A tryptophan stands at the centre of this site, on a strand of the target, with basic residues on the strands around it. It gives a binder a broad aromatic face to rest against, while its neighbours offer positive charge. The target is the C-terminal domain of the translation elongation factor EFTu/EF1A from Strongyloidea, a group of parasitic roundworms. The binder is a minibinder of 94 residues.

Target sequence: MALMSVSSKPLCCHRFVASLFLLSHSASHICVGFQATVCIGSVRQTAAIVDMDRPFLEQGKWATVMFELMSAPEHIRSGTPLILRQGRTKGMGEVINVIED

Starting binder sequence: QRSARKLALELMRKTSGGSEREEMFLDFIRDFAELMENNDIDEEDAEFLFRLFENFLEMFRFSEEFRRNAEELLRRFFREFRRRQRRRRRRQQQ

The tryptophan is W62 of the target. In the starting design, helix 3 of the binder covers it with D45, F48, L49 and L52. Helix 2 lies over another part of the site, where F28 touches L23, I83, R85 and K90, and D31 forms a salt bridge with K90. The structures and the binding effects described here are all computational predictions, and no laboratory measurement stands behind them.

Each step below changes the working design, the best one found so far. A replacement is carried forward only if it improves the predicted binding.

## Step 1: positions 28 and 53

The replacements are F to D at position 28 (helix 2) and F to V at position 53 (helix 3). The pair is expected to hurt binding badly, so the working design stays as it is. F28 touches L23, I83, R85 and K90 of the target, and F53 touches M92. With both changed, the model finds no reliable placement for the binder, so no new contacts can be read. Losing two aromatic side chains from a largely hydrophobic contact area may be the cause, but the pair cannot be separated here.

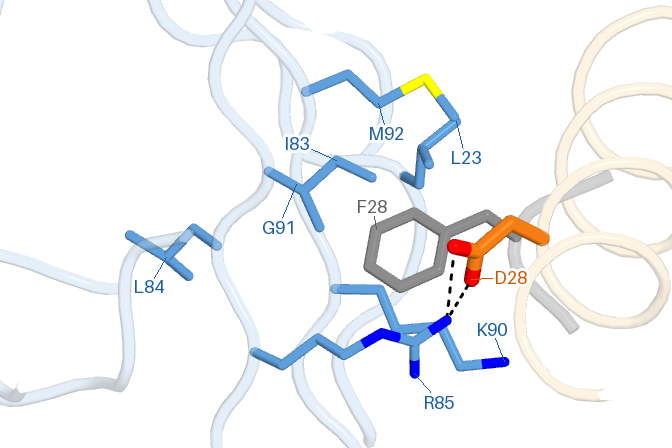
Close-up of F to D at position 28 near target residues L23, I83, R85 and K90, with the old side chain in gray, the new one in orange and the target in blue. Each close-up shows one of several predicted models, with close polar atoms joined by dashes; a bond that most other predictions lack is treated as absent in the text.

## Step 2: positions 31 and 35

Two replacements on helix 2 come together: D to E at position 31 and L to Q at position 35. The modelled interface deteriorates, and neither is kept. D31 had a salt bridge with K90; E31 touches L23 and S24 instead. L35 rested on F21, L23 and Q59, whereas Q35 keeps only L23, adding a hydrogen bond to its backbone. The lost salt bridge and the reduced hydrophobic contact probably both matter.

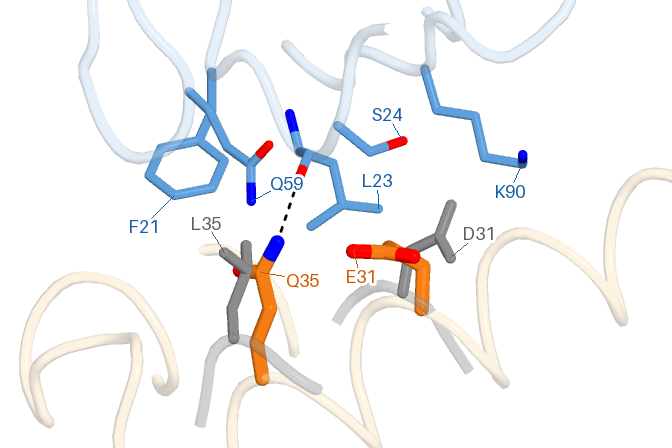
D to E at position 31 and L to Q at position 35, with target residues F21, L23, S24, Q59 and K90.

## Step 3: positions 32 and 53

Here F becomes L at position 32 (helix 2) and F becomes Y at position 53 (helix 3). By the model, this version is less likely to bind, and the working design stands. F32 only grazes L23, and L32 has no lasting contact. Y53 still touches M92, as F53 did, and F28 even gains M92. The contacts do not account for the loss.

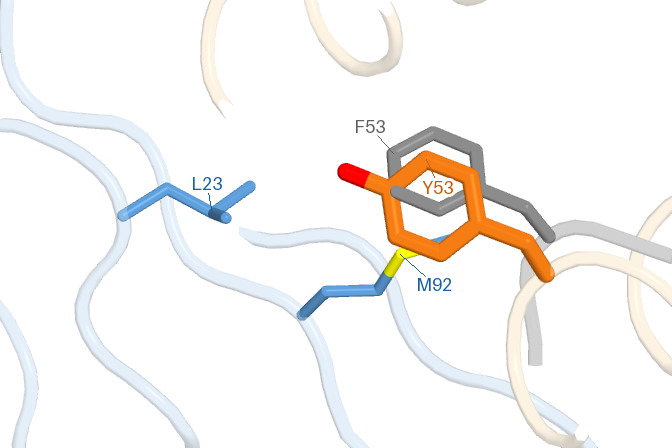
F to Y at position 53, with target residues L23 and M92.

## Step 4: positions 41 and 53

This step pairs I to V at position 41, in the loop between helices 2 and 3, with F to I at position 53. It is predicted to bind more weakly, so both are dropped. V41 still rests on F21 and I53 on M92. Nearby, L52 gains P81 while F56 loses M92. Both new side chains are smaller, which may thin the hydrophobic contact, though the contacts themselves show little of this.

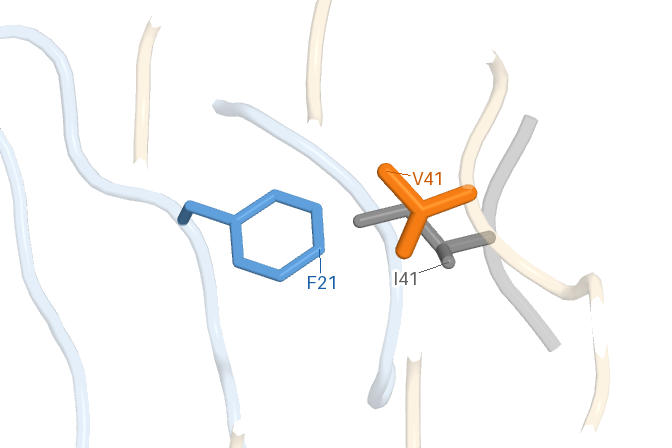
I to V at position 41, beside target residue F21.

## Step 5: positions 31 and 56

The replacements are D to S at position 31 and F to K at position 56 (helix 3). They are expected to hurt, and the working design is unchanged. S31 swaps the salt bridge with K90 for a hydrogen bond, although D27 picks up a salt bridge to the same lysine. F56 touched P81, L82, I83 and M92; K56 keeps only P81. A charged lysine is probably a poor substitute for phenylalanine among such hydrophobic neighbours.

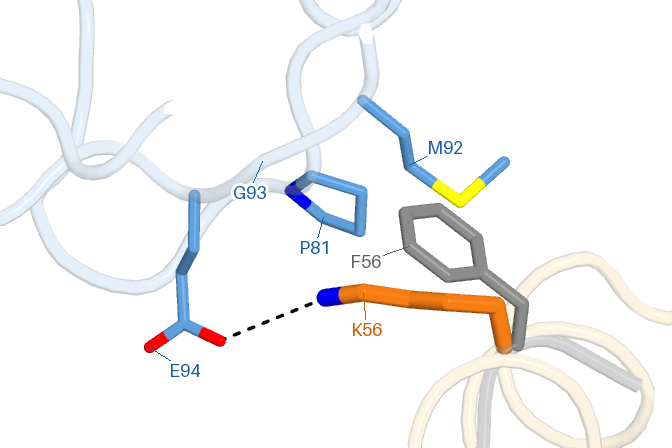
F to K at position 56 near target residues P81, M92, G93 and E94, with the earlier binder laid onto the new pose.

## Step 6: positions 28 and 35

Both replacements are on helix 2: F to A at position 28 and L to D at position 35. The predicted loss is large, and neither goes forward. F28 had its four contacts on L23, I83, R85 and K90, and L35 had F21, L23 and Q59. The model no longer places the binder reliably, so the new side chains have no contacts to compare. Removing two hydrophobic side chains at once is a likely reason.

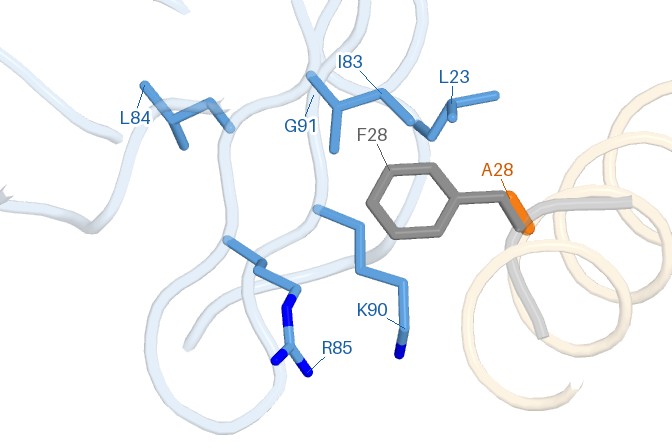
F to A at position 28 near target residues L23, I83, R85 and K90, with the variant laid onto the earlier design's pose.

## Step 7: position 28

F to D at position 28 is now tried alone. The modelled interface deteriorates severely, and F28 stays. Again no dependable placement emerges, so the contacts with L23, I83, R85 and K90 have no readable successor. This single replacement is enough for a large predicted loss in this design, which leaves the part played by V53 in the first step unknown. Aspartate offers none of phenylalanine's hydrophobic surface, a plausible cause here.

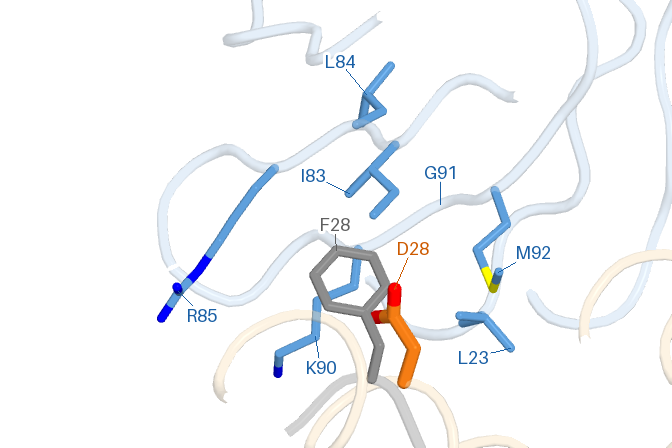
F to D at position 28 on its own, with target residues L23, I83, R85 and K90.

## Step 8: positions 28 and 48

F becomes W at position 28, and F becomes T at position 48 (helix 3). The pair is less likely to bind, by the model, and is not adopted. W28 keeps all four contacts of F28 and adds G91 and M92, while T48 still touches W62. On contacts alone this should have held up, so they do not explain the loss.

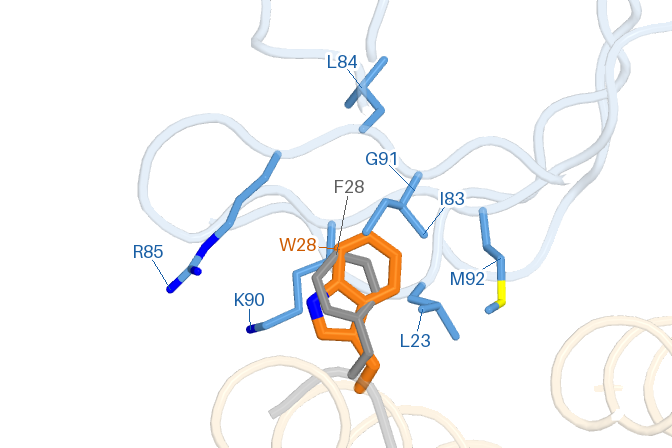
F to W at position 28, with target residues L23, I83, R85, K90, G91 and M92.

## Step 9: positions 27 and 48

The replacements are D to E at position 27 (helix 2) and F to Q at position 48. Together they are predicted to bind more tightly, and both enter the working design. D27 only grazed K90, whereas E27 forms a salt bridge with R85. Q48 still rests on W62, as F48 did. Glutamine may suit the spot by staying in touch with the tryptophan while being polar, but this step alone cannot divide the credit.

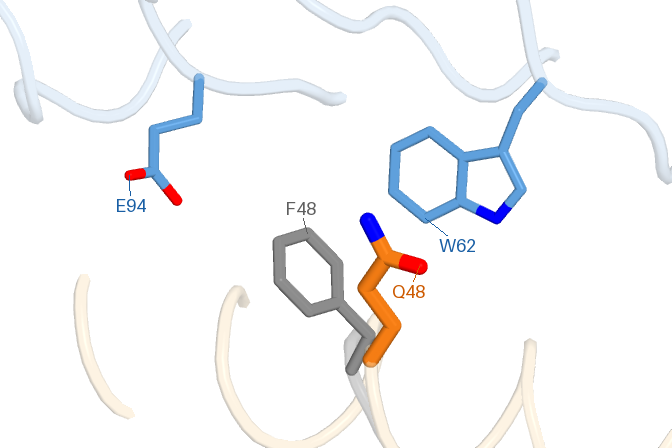
F to Q at position 48, with target residues W62 and E94.

## Step 10: positions 49 and 56

Two tyrosines arrive on helix 3: L to Y at position 49 and F to Y at position 56. The modelled interface deteriorates, and the working design remains. Y49 keeps F21, W62 and M92 and adds L23. Y56 keeps P81, I83 and M92, and bonds to the backbone of L82. With contacts kept or added, the cause is not visible in them.

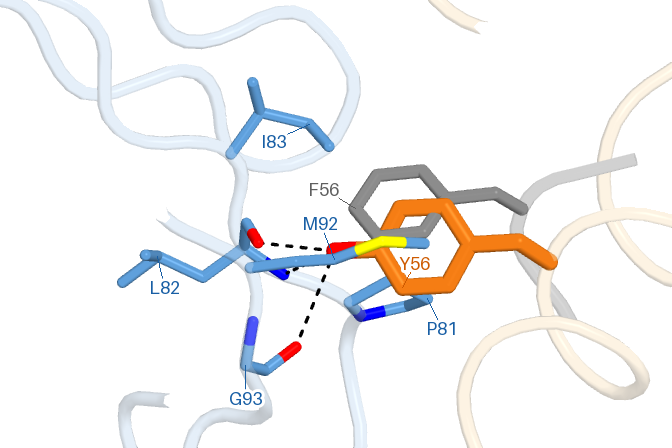
F to Y at position 56, with target residues P81, L82, I83 and M92.

## Step 11: position 27

E goes back to D at position 27, alone. No real change is predicted, so E27 is retained. The salt bridge with R85 disappears, and D27 merely grazes K90. This version differs from the starting design only by Q48, so most of the gain in step 9 appears to come from position 48.

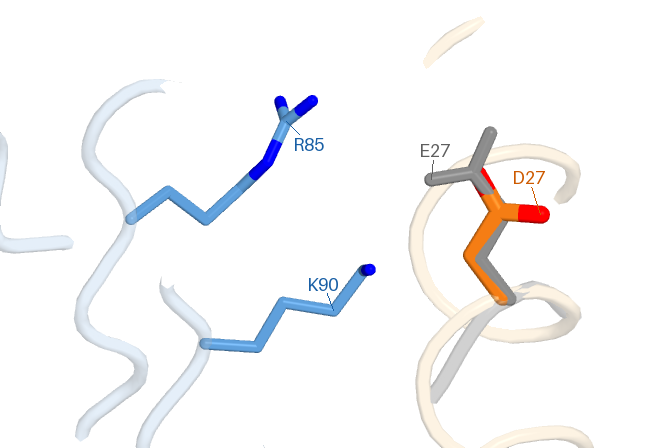
E to D at position 27, with target residues R85 and K90.

## Step 12: position 52

L becomes F at position 52, on helix 3. The replacement is expected to hurt, and L52 stays. In the working design L52 touches P81, M92 and G93; F52 keeps all three and adds I83. More contact does not mean better predicted binding here, and the ring's extra bulk may be the problem.

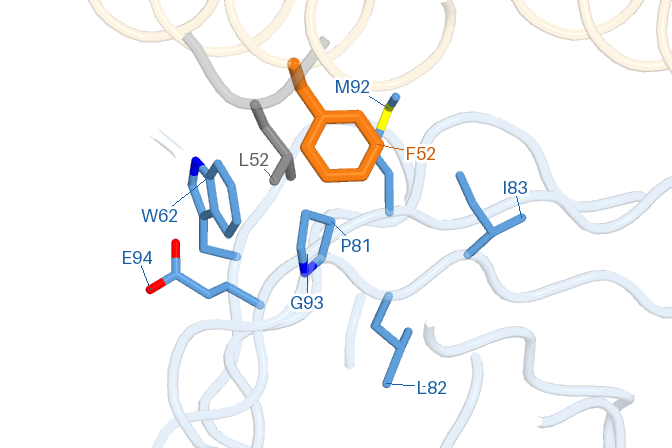
L to F at position 52, with target residues P81, I83, M92 and G93.

## Step 13: positions 25 and 27

On helix 2, F becomes I at position 25 and E becomes Q at position 27. The prediction is essentially level, and neither is carried forward. F25 touched I83 and M92, while I25 only grazes I83. Q27 gives up the salt bridge with R85. M24 gains I83, which may offset part of what is lost.

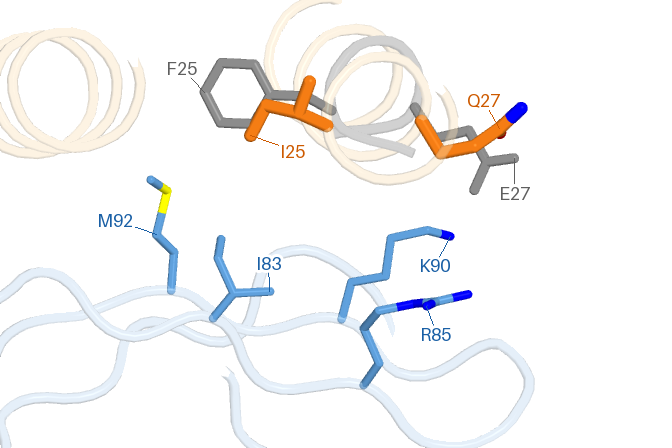
F to I at position 25 and E to Q at position 27, with target residues I83, R85, K90 and M92.

## Step 14: positions 28 and 52

F to D at position 28 returns, now with L to T at position 52. This time the modelled interface improves, and both are kept. F28 had reached L23, I83, R85, K90 and M92. D28 keeps L23 and M92 and forms a salt bridge with R85, while T52 retains only G93. R21 also bonds to the backbone of G41, and the backbone of M24 to R85. The opposite charges of D28 and R85 plausibly help, but the contacts do not show why the same aspartate failed earlier, and the pair shares the credit.

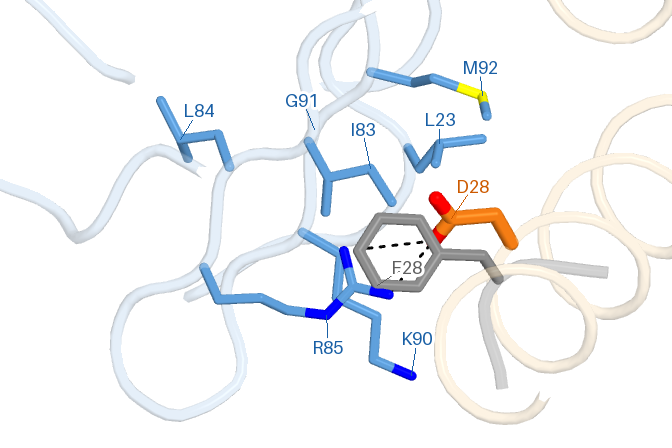
F to D at position 28 in the later design, with target residues L23, R85, K90 and M92.

## Step 15: position 49

L becomes A at position 49, on its own. It is predicted to bind more tightly and joins the working design. L49 touched F21 and W62; A49 keeps only F21. Around it, T52 gains M92, F56 gains G93 and F60 gains P81, while F25 loses M92 and M59 loses G79. The smaller side chain may let its neighbours settle closer.

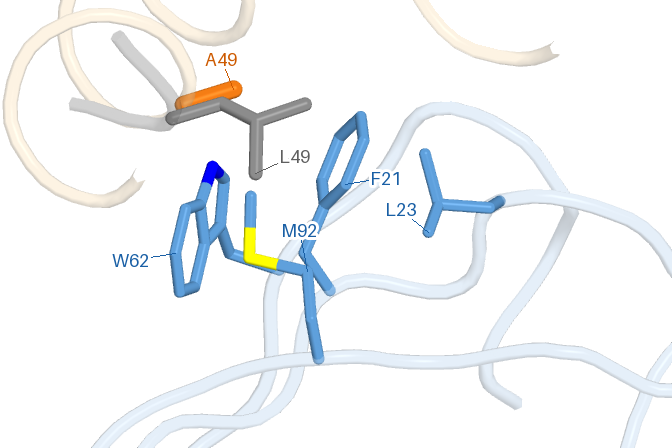
L to A at position 49, with target residues F21, L23, W62 and M92.

## Step 16: positions 59 and 60

At the end of helix 3, M becomes L at position 59, and in the loop after it F becomes V at position 60. The model sees no meaningful difference, so the working design is left alone. L59 keeps P81, while V60 keeps P81 but loses I83. D28 gains a salt bridge with K90, but E20 loses its own with R44. Such gains and losses may cancel.

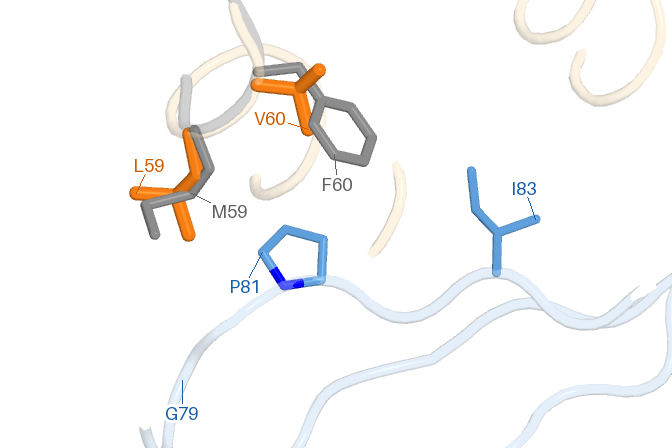
M to L at position 59 and F to V at position 60, with target residues G79, P81 and I83.

## Step 17: position 2

R becomes G at position 2, on helix 1. Predicted binding is unchanged, and R2 stays. Neither side chain has a lasting contact with the target, which fits the flat result.

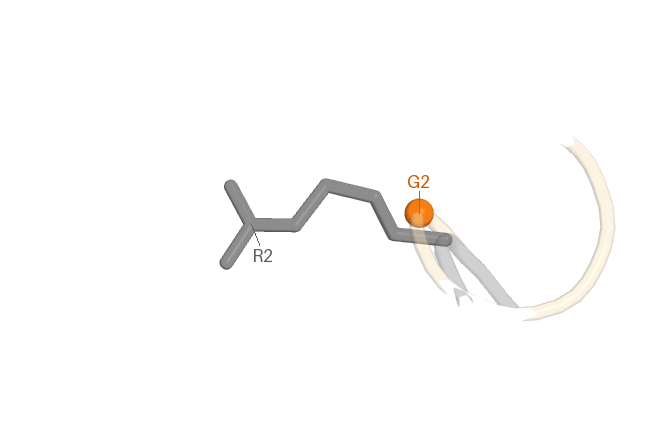
R to G at position 2, where no target residue is close enough to be drawn.

## Step 18: positions 55 and 56

On helix 3, N becomes R at position 55 and F becomes I at position 56. The outcome is about even, and neither is adopted. N55 only grazed G79 and E94; R55 bonds to the backbone of G79 and forms a salt bridge with E94. I56 keeps P81 and M92, trading G93 for I83. Elsewhere, E20 loses its salt bridge with R44 and R21 its bond to G41, which may offset the new charge pair.

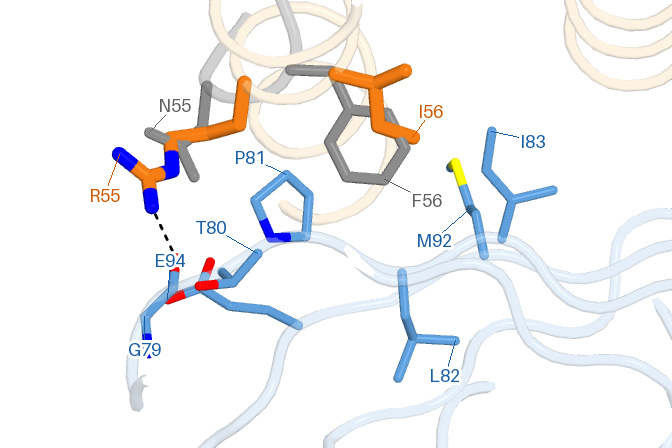
N to R at position 55 and F to I at position 56, with target residues G79, P81, I83, M92 and E94.

## Step 19: positions 28 and 45

D becomes A at position 28 and D becomes Y at position 45 (helix 3). This version is predicted to bind more weakly, and the working design stands. A28 loses the salt bridge with R85. Y45 still touches W62 and keeps the backbone hydrogen bond to it, but loses the salt bridge with K61, as does D42. Removing two negative charges facing a basic surface is the likely reason.

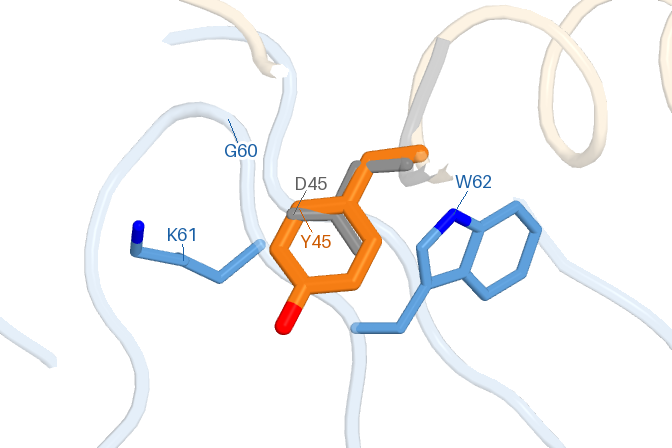
D to Y at position 45, with target residues G60, K61 and W62.

## The final design

The best design is the one reached at step 15, with E27, D28, Q48, A49 and T52. It is predicted to bind far better than the starting design, and its modelled interface is a confident one.

Final binder sequence: QRSARKLALELMRKTSGGSEREEMFLEDIRDFAELMENNDIDEEDAEQAFRTFENFLEMFRFSEEFRRNAEELLRRFFREFRRRQRRRRRRQQQ

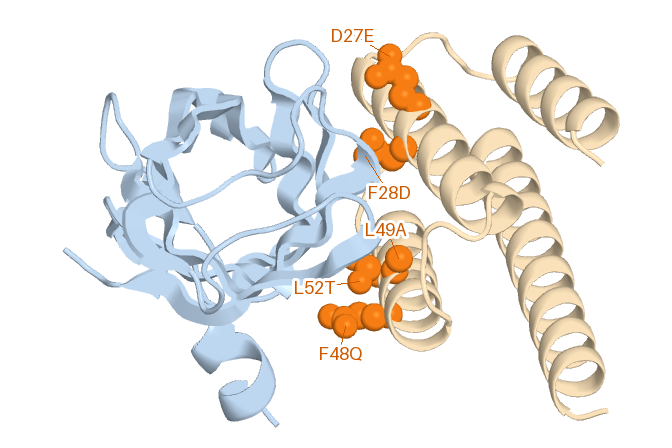
The whole final complex, with the target in pale blue, the binder in pale orange and the side chains that differ from the start as orange spheres.

## What this target wants from a binder

The predictions favor acidic side chains on the binder opposite the target's basic residues. In the final model D28 pairs with R85, D31 with K90, and D42 and D45 with K61. Replacements at 28, 31 and 45 that gave up such a pair came out worse, though always in company. Position 27 is more forgiving: aspartate does as well as glutamate, and glutamine held level alongside I25.

Around W62, the predictions favor Q48, the best-supported single choice there. Beside it, small side chains do well: A49 helps on its own, and T52 came in with D28. Larger ones, F52 alone and Y49 with Y56, came out worse.

Hydrophobic side chains still matter at the edges. L35 and I41 rest on F21, F53 on M92, and F56, M59 and F60 around P81. Polar or charged replacements at 35 appeared only in losing pairs, as did lysine at 56, whereas isoleucine at 56 and the L59 and V60 pair were tolerated.

Two cautions follow. Extra contact is not a reliable sign of better predicted binding, as F52 shows. And a verdict can depend on its surroundings: D28 is ruinous in the starting design, yet part of an improvement later, so a failed replacement may deserve another try once its neighbours have changed.